Side-chain changes in a minibinder against a Dermacoccus FAD-dependent monooxygenase

Target, the Dermacoccus FAD-dependent monooxygenase: MSTSPETTSDVVIAGAGIAGLTAALTLNAQGIRPVILEIKPLGVGINLQPPAVEVLTRLRLRERLEKLGVPTSSARYLAREGTLLAERTFSPEEQQIAVHRGELQNMLLDTVLERLGSDAVRTGQRVEGSS

Starting binder: SRREELLREFDEYVEELEDLPAIDLAEEALEIFESIDPDMSRPERLRLAAKALLLVAEYVRQAIESGDVSDATRDQLEQLAFLAAYIFLEIMDN

A model of the two together, with the target as the first chain:
């Protein structure tokens, strides 16, 4: 009677932006293929913190991500008089990347369509053409 | 461990976001992530980790859709979603 939570199309993600698309790709990497019901594009920038960069790297999206944005690889810490107190070069696991949010969402959506198939994304706004 | 560091960071976000609608979804996700024993079978770990990940995704959606969320708060919500995905991957990597 019960179903396995790992069966195809058992999981639904409603109204998915970057968070939902990321969840879908993350679940798919482990064999769970969710269905996404709604996509909403965004138009402002985001500075991806190291956890986000690492997730996208593990999802094999690092190269695509670097085409969209610019990595930040170091930080400087200065005294008020301008004396360099410390400088730190970030490892790849510590990098931040600034990207346009809409381009990131489009990259994630394209990846969902490639890896999960076009029927993984369903938009519920169609009333035209009913038979 | 890396998982423990990520869970502390997750908890810090939850504390900073505690006044947003639906925060109890993020709190439940944190409790689930913290409950996952390294000795659990892979299917059991996957079930729990997937539940927590989906709770975070739903929290972020509801919080953003609730209304007047600043750009800074939206950034925090989206970083929390990525952090949840990272915790998921760490749980499943073992």
């Amino acid at each position: 009677m019960s179903t396995s939570p790992e069966t195809t199309s058992d999981v639904v993600i409603a109204g998915a932006g970057i968070a939902g698309l990321t969840a879908a790709l993350t679940l798919n990497a482990q064999g769970i293929r969710p269905v996404i019901l709604e996509i909403k594009p965004l138009g402002v920038g985001i500075n991806l913190q190291p956890p986000a960069v690492e997730v996208l790297t593990r999802l094999r999206l690092r190269e695509r991500l670097e085409k969209l944005g610019v990595p930040t690889s170091s930080a400087r810490y200065l005294a008020r008089e301008g004396t360099l107190l410390a400088e730190r070069t970030f490892s790849p696991e510590e990098q931040q990347i600034a990207v346009h949010r809409g381009e990131l969402q489009n990259m994630l959506l394209d990846t969902v369509l490639e890896r999960l198939g076009s029927d993984a994304v369903r938009t519920g706004q169609r009333v035209e053409g009913s038979s | 461990s890396r998982r423990e560091e990520l869970l502390r960071e997750f908890d810090e976000y939850v504390e900073e976001l505690e006044d947003l609608p639906a925060i109890d979804l993020a709190e439940e996700a944190l409790e689930i992530f913290e409950s996952i024993d390294p000795d659990m079978s892979r299917p059991e770990r996957l079930r729990l980790a997937a539940k927590a990940l989906l709770l975070v995704a739903e929290y972020v959606r509801q919080a953003i859709e609730s209304g007047d969320v600043s750009d800074a708060t939206r950034d925090q919500l989206e970083q929390l979603a990525f952090l949840a995905a990272y915790i998921f991957l760490e749980i499943m990597d073992n």

All structures and outcomes described here were predicted by computation, and none was measured.

1. Changing L54→E in binder helix 3 and F88→I in helix 4 was predicted to be tolerated. L54 had lain against target V11, I13 and L27, of which glutamate retained V11. Isoleucine kept target T26 but lost the ring's contacts with L27 and Q30. Binder A50 now packed against target L27, perhaps compensating. The starting binder remained the working design.

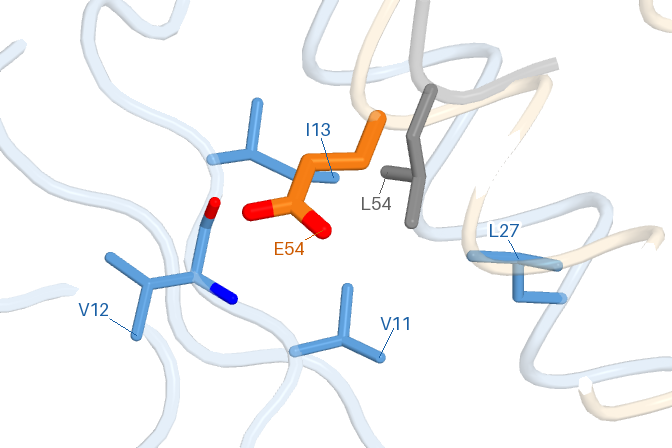
Binder L54→E near target V11, I13 and L27, with the old side chain gray, the new one orange and target residues blue. Each close-up shows one of several predicted models, with close polar atoms joined by dashes; only those that persist from model to model count as bonds in the text.

2. The mutant with E78→D and L89→M, both in helix 4, ranked higher. The shorter aspartate preserved the salt bridge to target R101 and packed against I18 instead of I46. Methionine kept leucine's contacts with target T26, V55 and R58 and added L59, plausibly because its flexible chain reached farther. Neither change was tested alone, and both entered the working design.

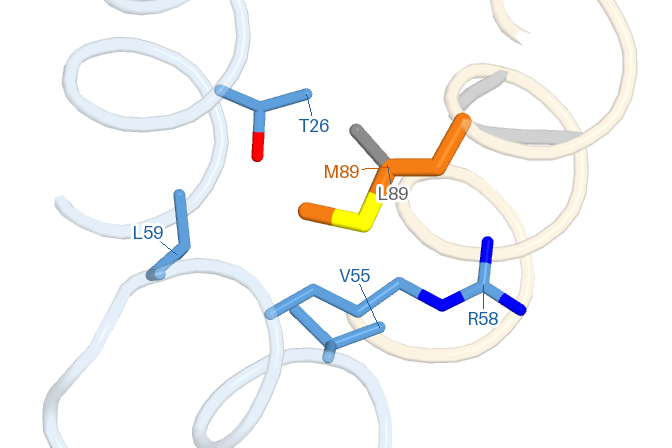
Binder L89→M with target T26, V55, R58 and L59.

3. P43→D in helix 3 with Y86→R in helix 4 left the ranking about level. Position 43 made no stable contact either way. Arginine kept tyrosine's packing on target P51, E54 and V55 but brought positive charge near R58, which lost its salt bridge to binder E90. New contacts from binder Q79 and F82 may have offset this. Neither change was kept.

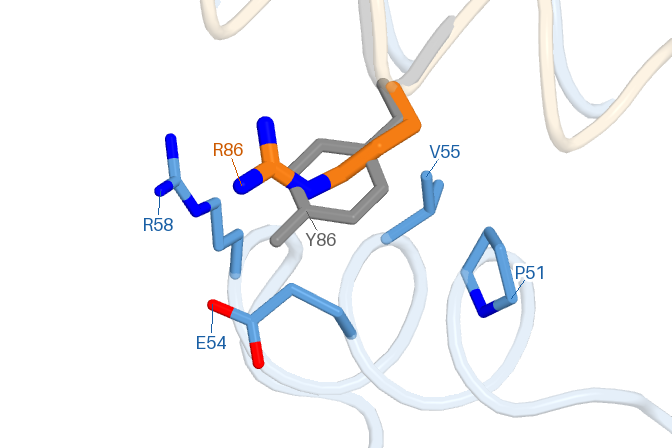
Binder Y86→R with target P51, E54, V55 and R58.

4. The calculation disfavored D78→N combined with M89→F. Neutral asparagine still touched target I18 but could not form the salt bridge to R101. Phenylalanine traded target V55 for A29, suggesting that a rigid ring sat differently from methionine. The cost could not be assigned to either change, and both were dropped.

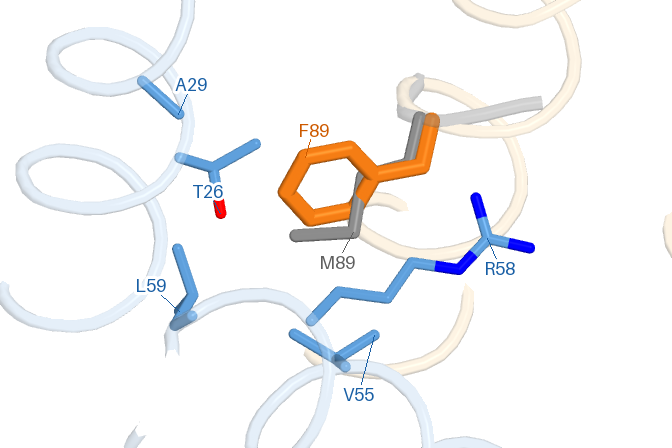
Binder M89→F with target T26, A29, V55, R58 and L59.

5. With S41→W in a binder loop and Q79→L in helix 4, the mutant ranked far lower and was discarded. S41 had made no stable contact, whereas Q79 had hydrogen-bonded to the backbone of target Q49, which a leucine side chain cannot do. The mutant could not be placed reliably on the target, so its contacts offered no explanation.

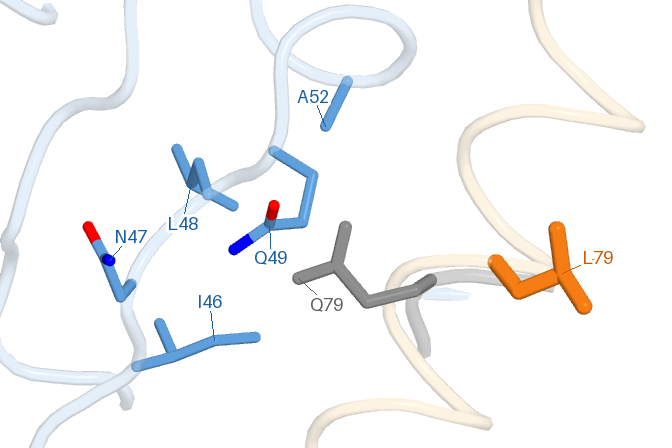
Binder Q79→L, overlaid on the working design's pose, with target N47, L48 and Q49.

6. A57→Y in helix 3 with Q79→I was predicted to be damaging. Alanine had only grazed target A19, G20 and A23, while tyrosine packed against I13 and G20 and hydrogen-bonded to the A14 backbone. However, isoleucine lost hold of target Q49, and binder D78 and A85 lost packing. The missing polar group at 79, the bulk at 57, or both may have been responsible. The pair was rejected.

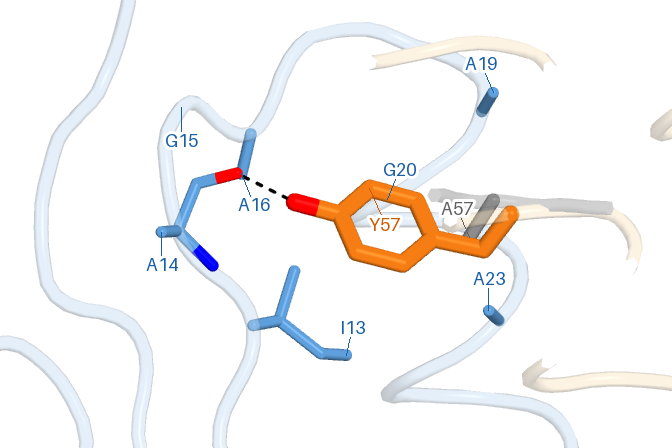
Binder A57→Y with target I13, A14, A19, G20 and A23.

7. L53→E and R61→Y, both in helix 3, had little effect on the ranking and were not adopted. Leucine had packed against target A23, T26 and L27. Glutamate kept A23 and hydrogen-bonded to T26, whose hydroxyl offers a polar partner on this otherwise nonpolar patch. Tyrosine lay against target A14 and G15, as arginine had.

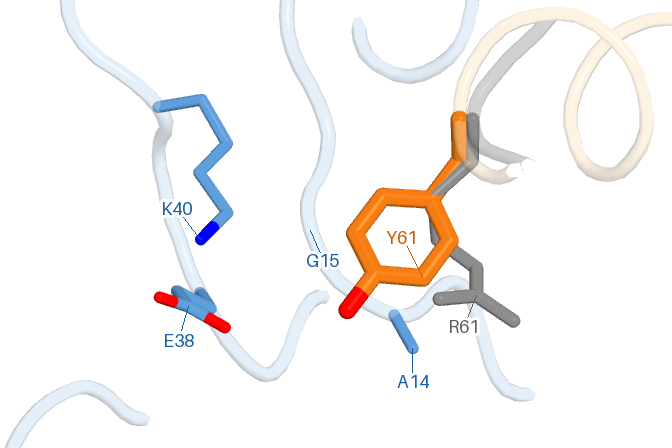
Binder R61→Y with target A14, G15, E38 and K40.

8. The pairing of R2→K, in a loop at the binder's N-terminus, with L53→Y was tolerated in the calculation. Neither residue at position 2 engaged the target steadily. Tyrosine gave up target L27 but packed against A23 and T26 and hydrogen-bonded to the A23 backbone, again replacing some nonpolar contact with a polar one. The working design stayed as it was.

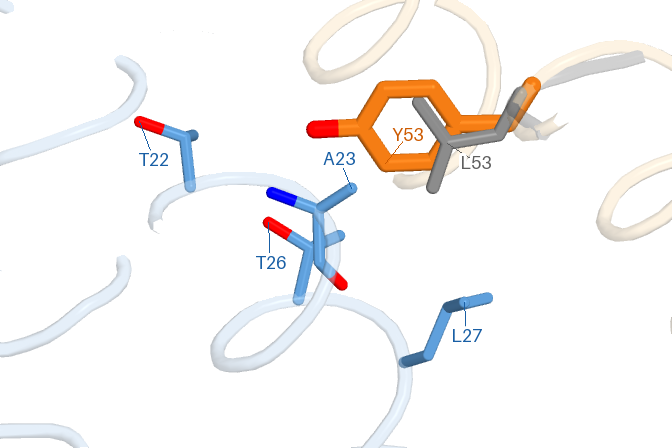
Binder L53→Y with target T22, A23, T26 and L27.

9. A50→Q in helix 3 together with D78→G ranked about equally with the working design and was set aside. Glutamine reached target L27, which alanine had only brushed. Glycine lost both the packing on target I18 and the salt bridge to R101. That bridge therefore seemed dispensable, at least alongside Q50, and its loss may not explain mutant 4.

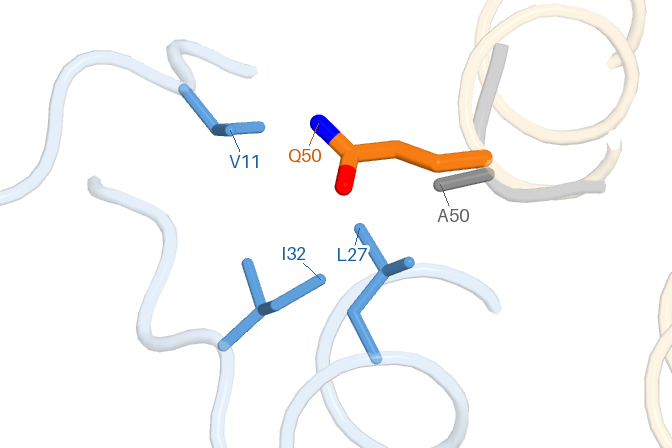
Binder A50→Q with target V11, L27 and I32.

10. D75→K and F88→Y, both in helix 4, were strongly disfavored, and neither was retained. No dependable binding arrangement was predicted. D75 had formed a salt bridge with target R101, which lysine would be expected to repel. Tyrosine added a hydroxyl to a ring that had rested on target T26, L27 and Q30. Either change could have contributed.

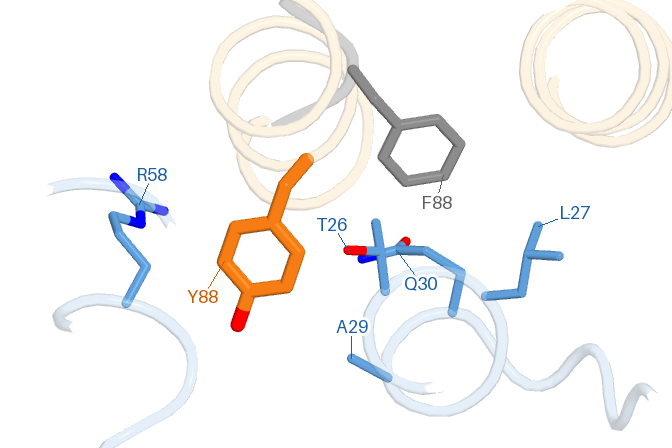
Binder F88→Y with target T26, L27, A29 and Q30.

11. Combining A57→V with Q79→N was predicted to be advantageous. Valine packed against target A19, turning alanine's marginal contact into a steady one with little added bulk. Asparagine hydrogen-bonded to the backbone of target N47 as well as Q49, suggesting that the shorter amide suited this stretch of main chain. Binder D75 also gained contact with target I46. Both changes joined the working design, their separate contributions unresolved.

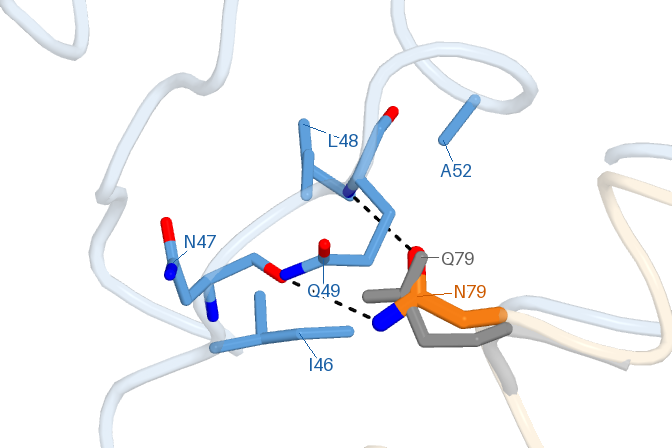
Binder Q79→N with target I46, N47, L48 and Q49.

12. The ranking barely moved with E65→D in helix 3 and I87→V in helix 4. Aspartate formed a salt bridge with target K40, an interaction that E65 had made in the starting binder but lacked in the working design. Position 87 had no steady partner before or after. The new bridge brought no evident benefit, and the pair was not kept.

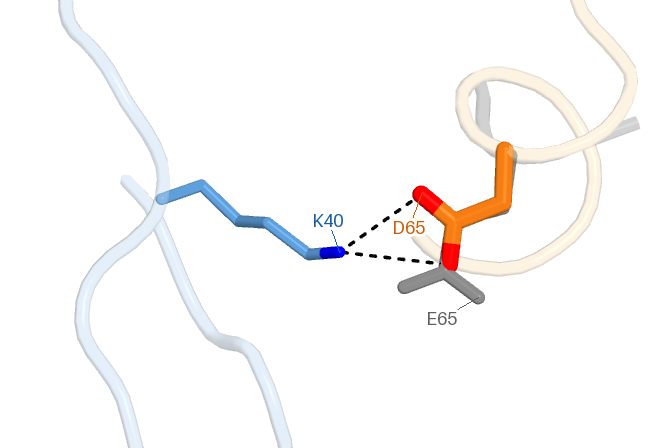
Binder E65→D with target K40.

13. D39→S in a loop and D75→N were predicted to be neutral together and were not carried forward. Position 39 remained without stable contact. Asparagine kept target I46, replaced the salt bridge to R101 with a hydrogen bond, and formed another with the G45 backbone. Hydrogen bonding apparently could stand in for negative charge here.

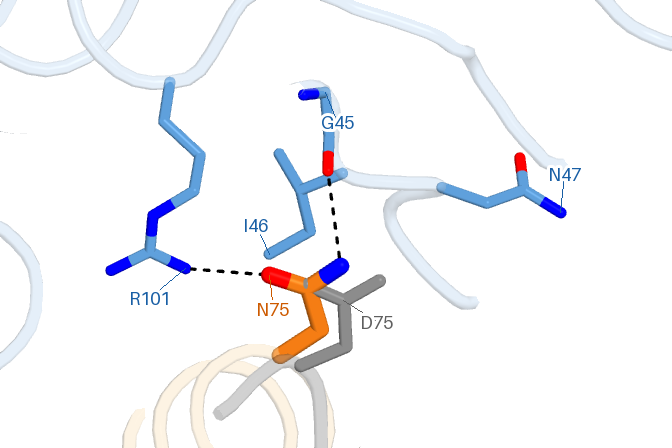
Binder D75→N with target G45, I46 and R101.

14. When E65→D was paired with A81→G in helix 4, the mutant ranked much as the working design did and did not replace it. The salt bridge to target K40 reappeared. Without alanine's methyl group, position 81 only skimmed target A19, and binder V57 shifted its contact from target A19 to G20.

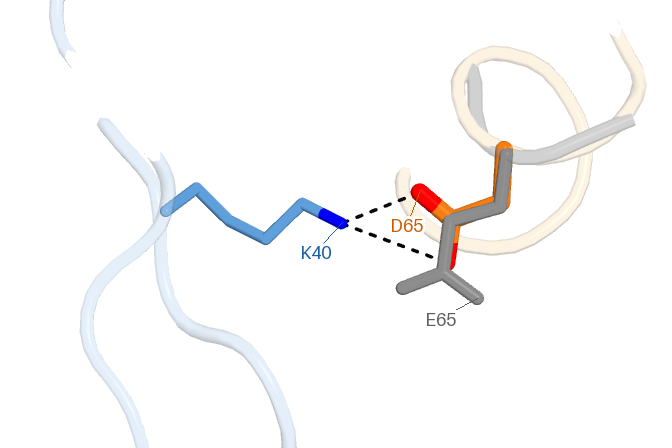
Binder E65→D with target K40.

15. The calculation neither favored nor disfavored L20→F in a loop with Y86→E, and both were left out. Position 20 had no lasting contact in either form. Glutamate lost tyrosine's packing on target P51, V55 and R58 and sat against the like-charged E54. The contacts did not explain why this cost so little.

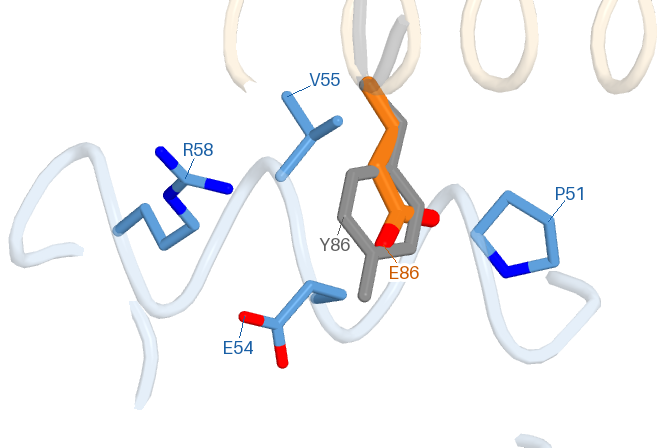
Binder Y86→E with target P51, E54, V55 and R58.

16. R2→D with A81→S was predicted to be tolerated but was not taken up. In the current working design R2 formed a salt bridge with target E93, which aspartate lost. Serine, close to alanine in size, preserved the packing against target A19.

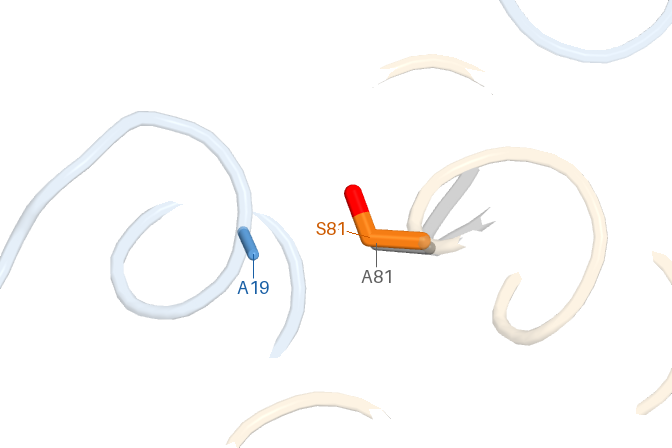
Binder A81→S with target A19.

17. R42→Q and L46→M, both in helix 3, produced a similar ranking and were not kept. Glutamine lost arginine's hydrogen bond to target Q30, and methionine retained I32 but not Q30. These contacts with Q30 thus appeared to matter little.

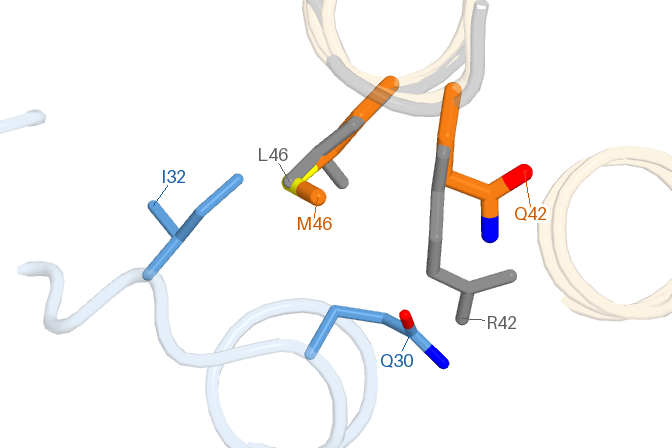
Binder L46→M and R42→Q with target Q30 and I32.

The best design overall was mutant 11, which ranked higher than the starting binder and had a confidently predicted interface. It carried A57→V, E78→D, Q79→N and L89→M.

Final binder: SRREELLREFDEYVEELEDLPAIDLAEEALEIFESIDPDMSRPERLRLAAKALLLVVEYVRQAIESGDVSDATRDQLDNLAFLAAYIFMEIMDN

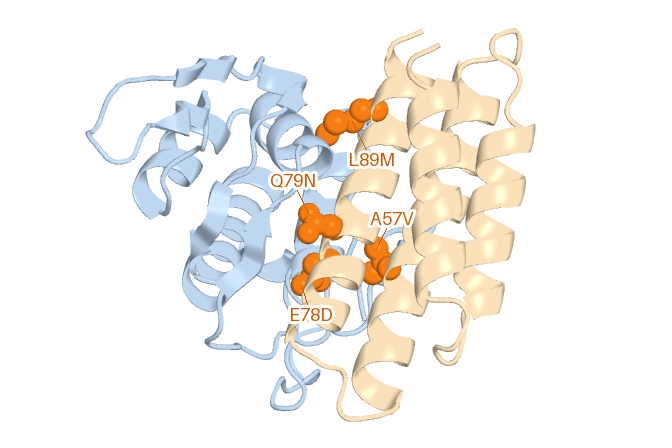
The final complex, with the target pale blue, the binder pale orange and side chains that differ from the start as orange spheres.

The predictions favored an interface carried by binder helices 3 and 4, combining nonpolar packing with short polar side chains. Binder F82, never varied, lay among target I18, T22, L48, A52, V55 and L56, while A85 and the flexible M89 covered target T26 and V55. Near target A19, modest side chains were accommodated: valine at binder 57 and alanine, serine or glycine at 81. The backbone of target N47 and Q49 appeared to suit an amide at binder 79, with asparagine in the best design. Target R101 paired with aspartates at binder 75 and 78, although mutants lacking either charge could hold their rank. Binder 53, 54, 61 and 86 accepted quite different side chains, and a salt bridge to target K40 added no clear advantage.

The calculation argued most consistently against leucine or isoleucine at binder 79. It also disfavored mutants carrying lysine at 75, asparagine at 78, or the aromatic residues W41, Y57, Y88 or F89. Because every change was made as part of a pair, these preferences remained inferences about the individual positions.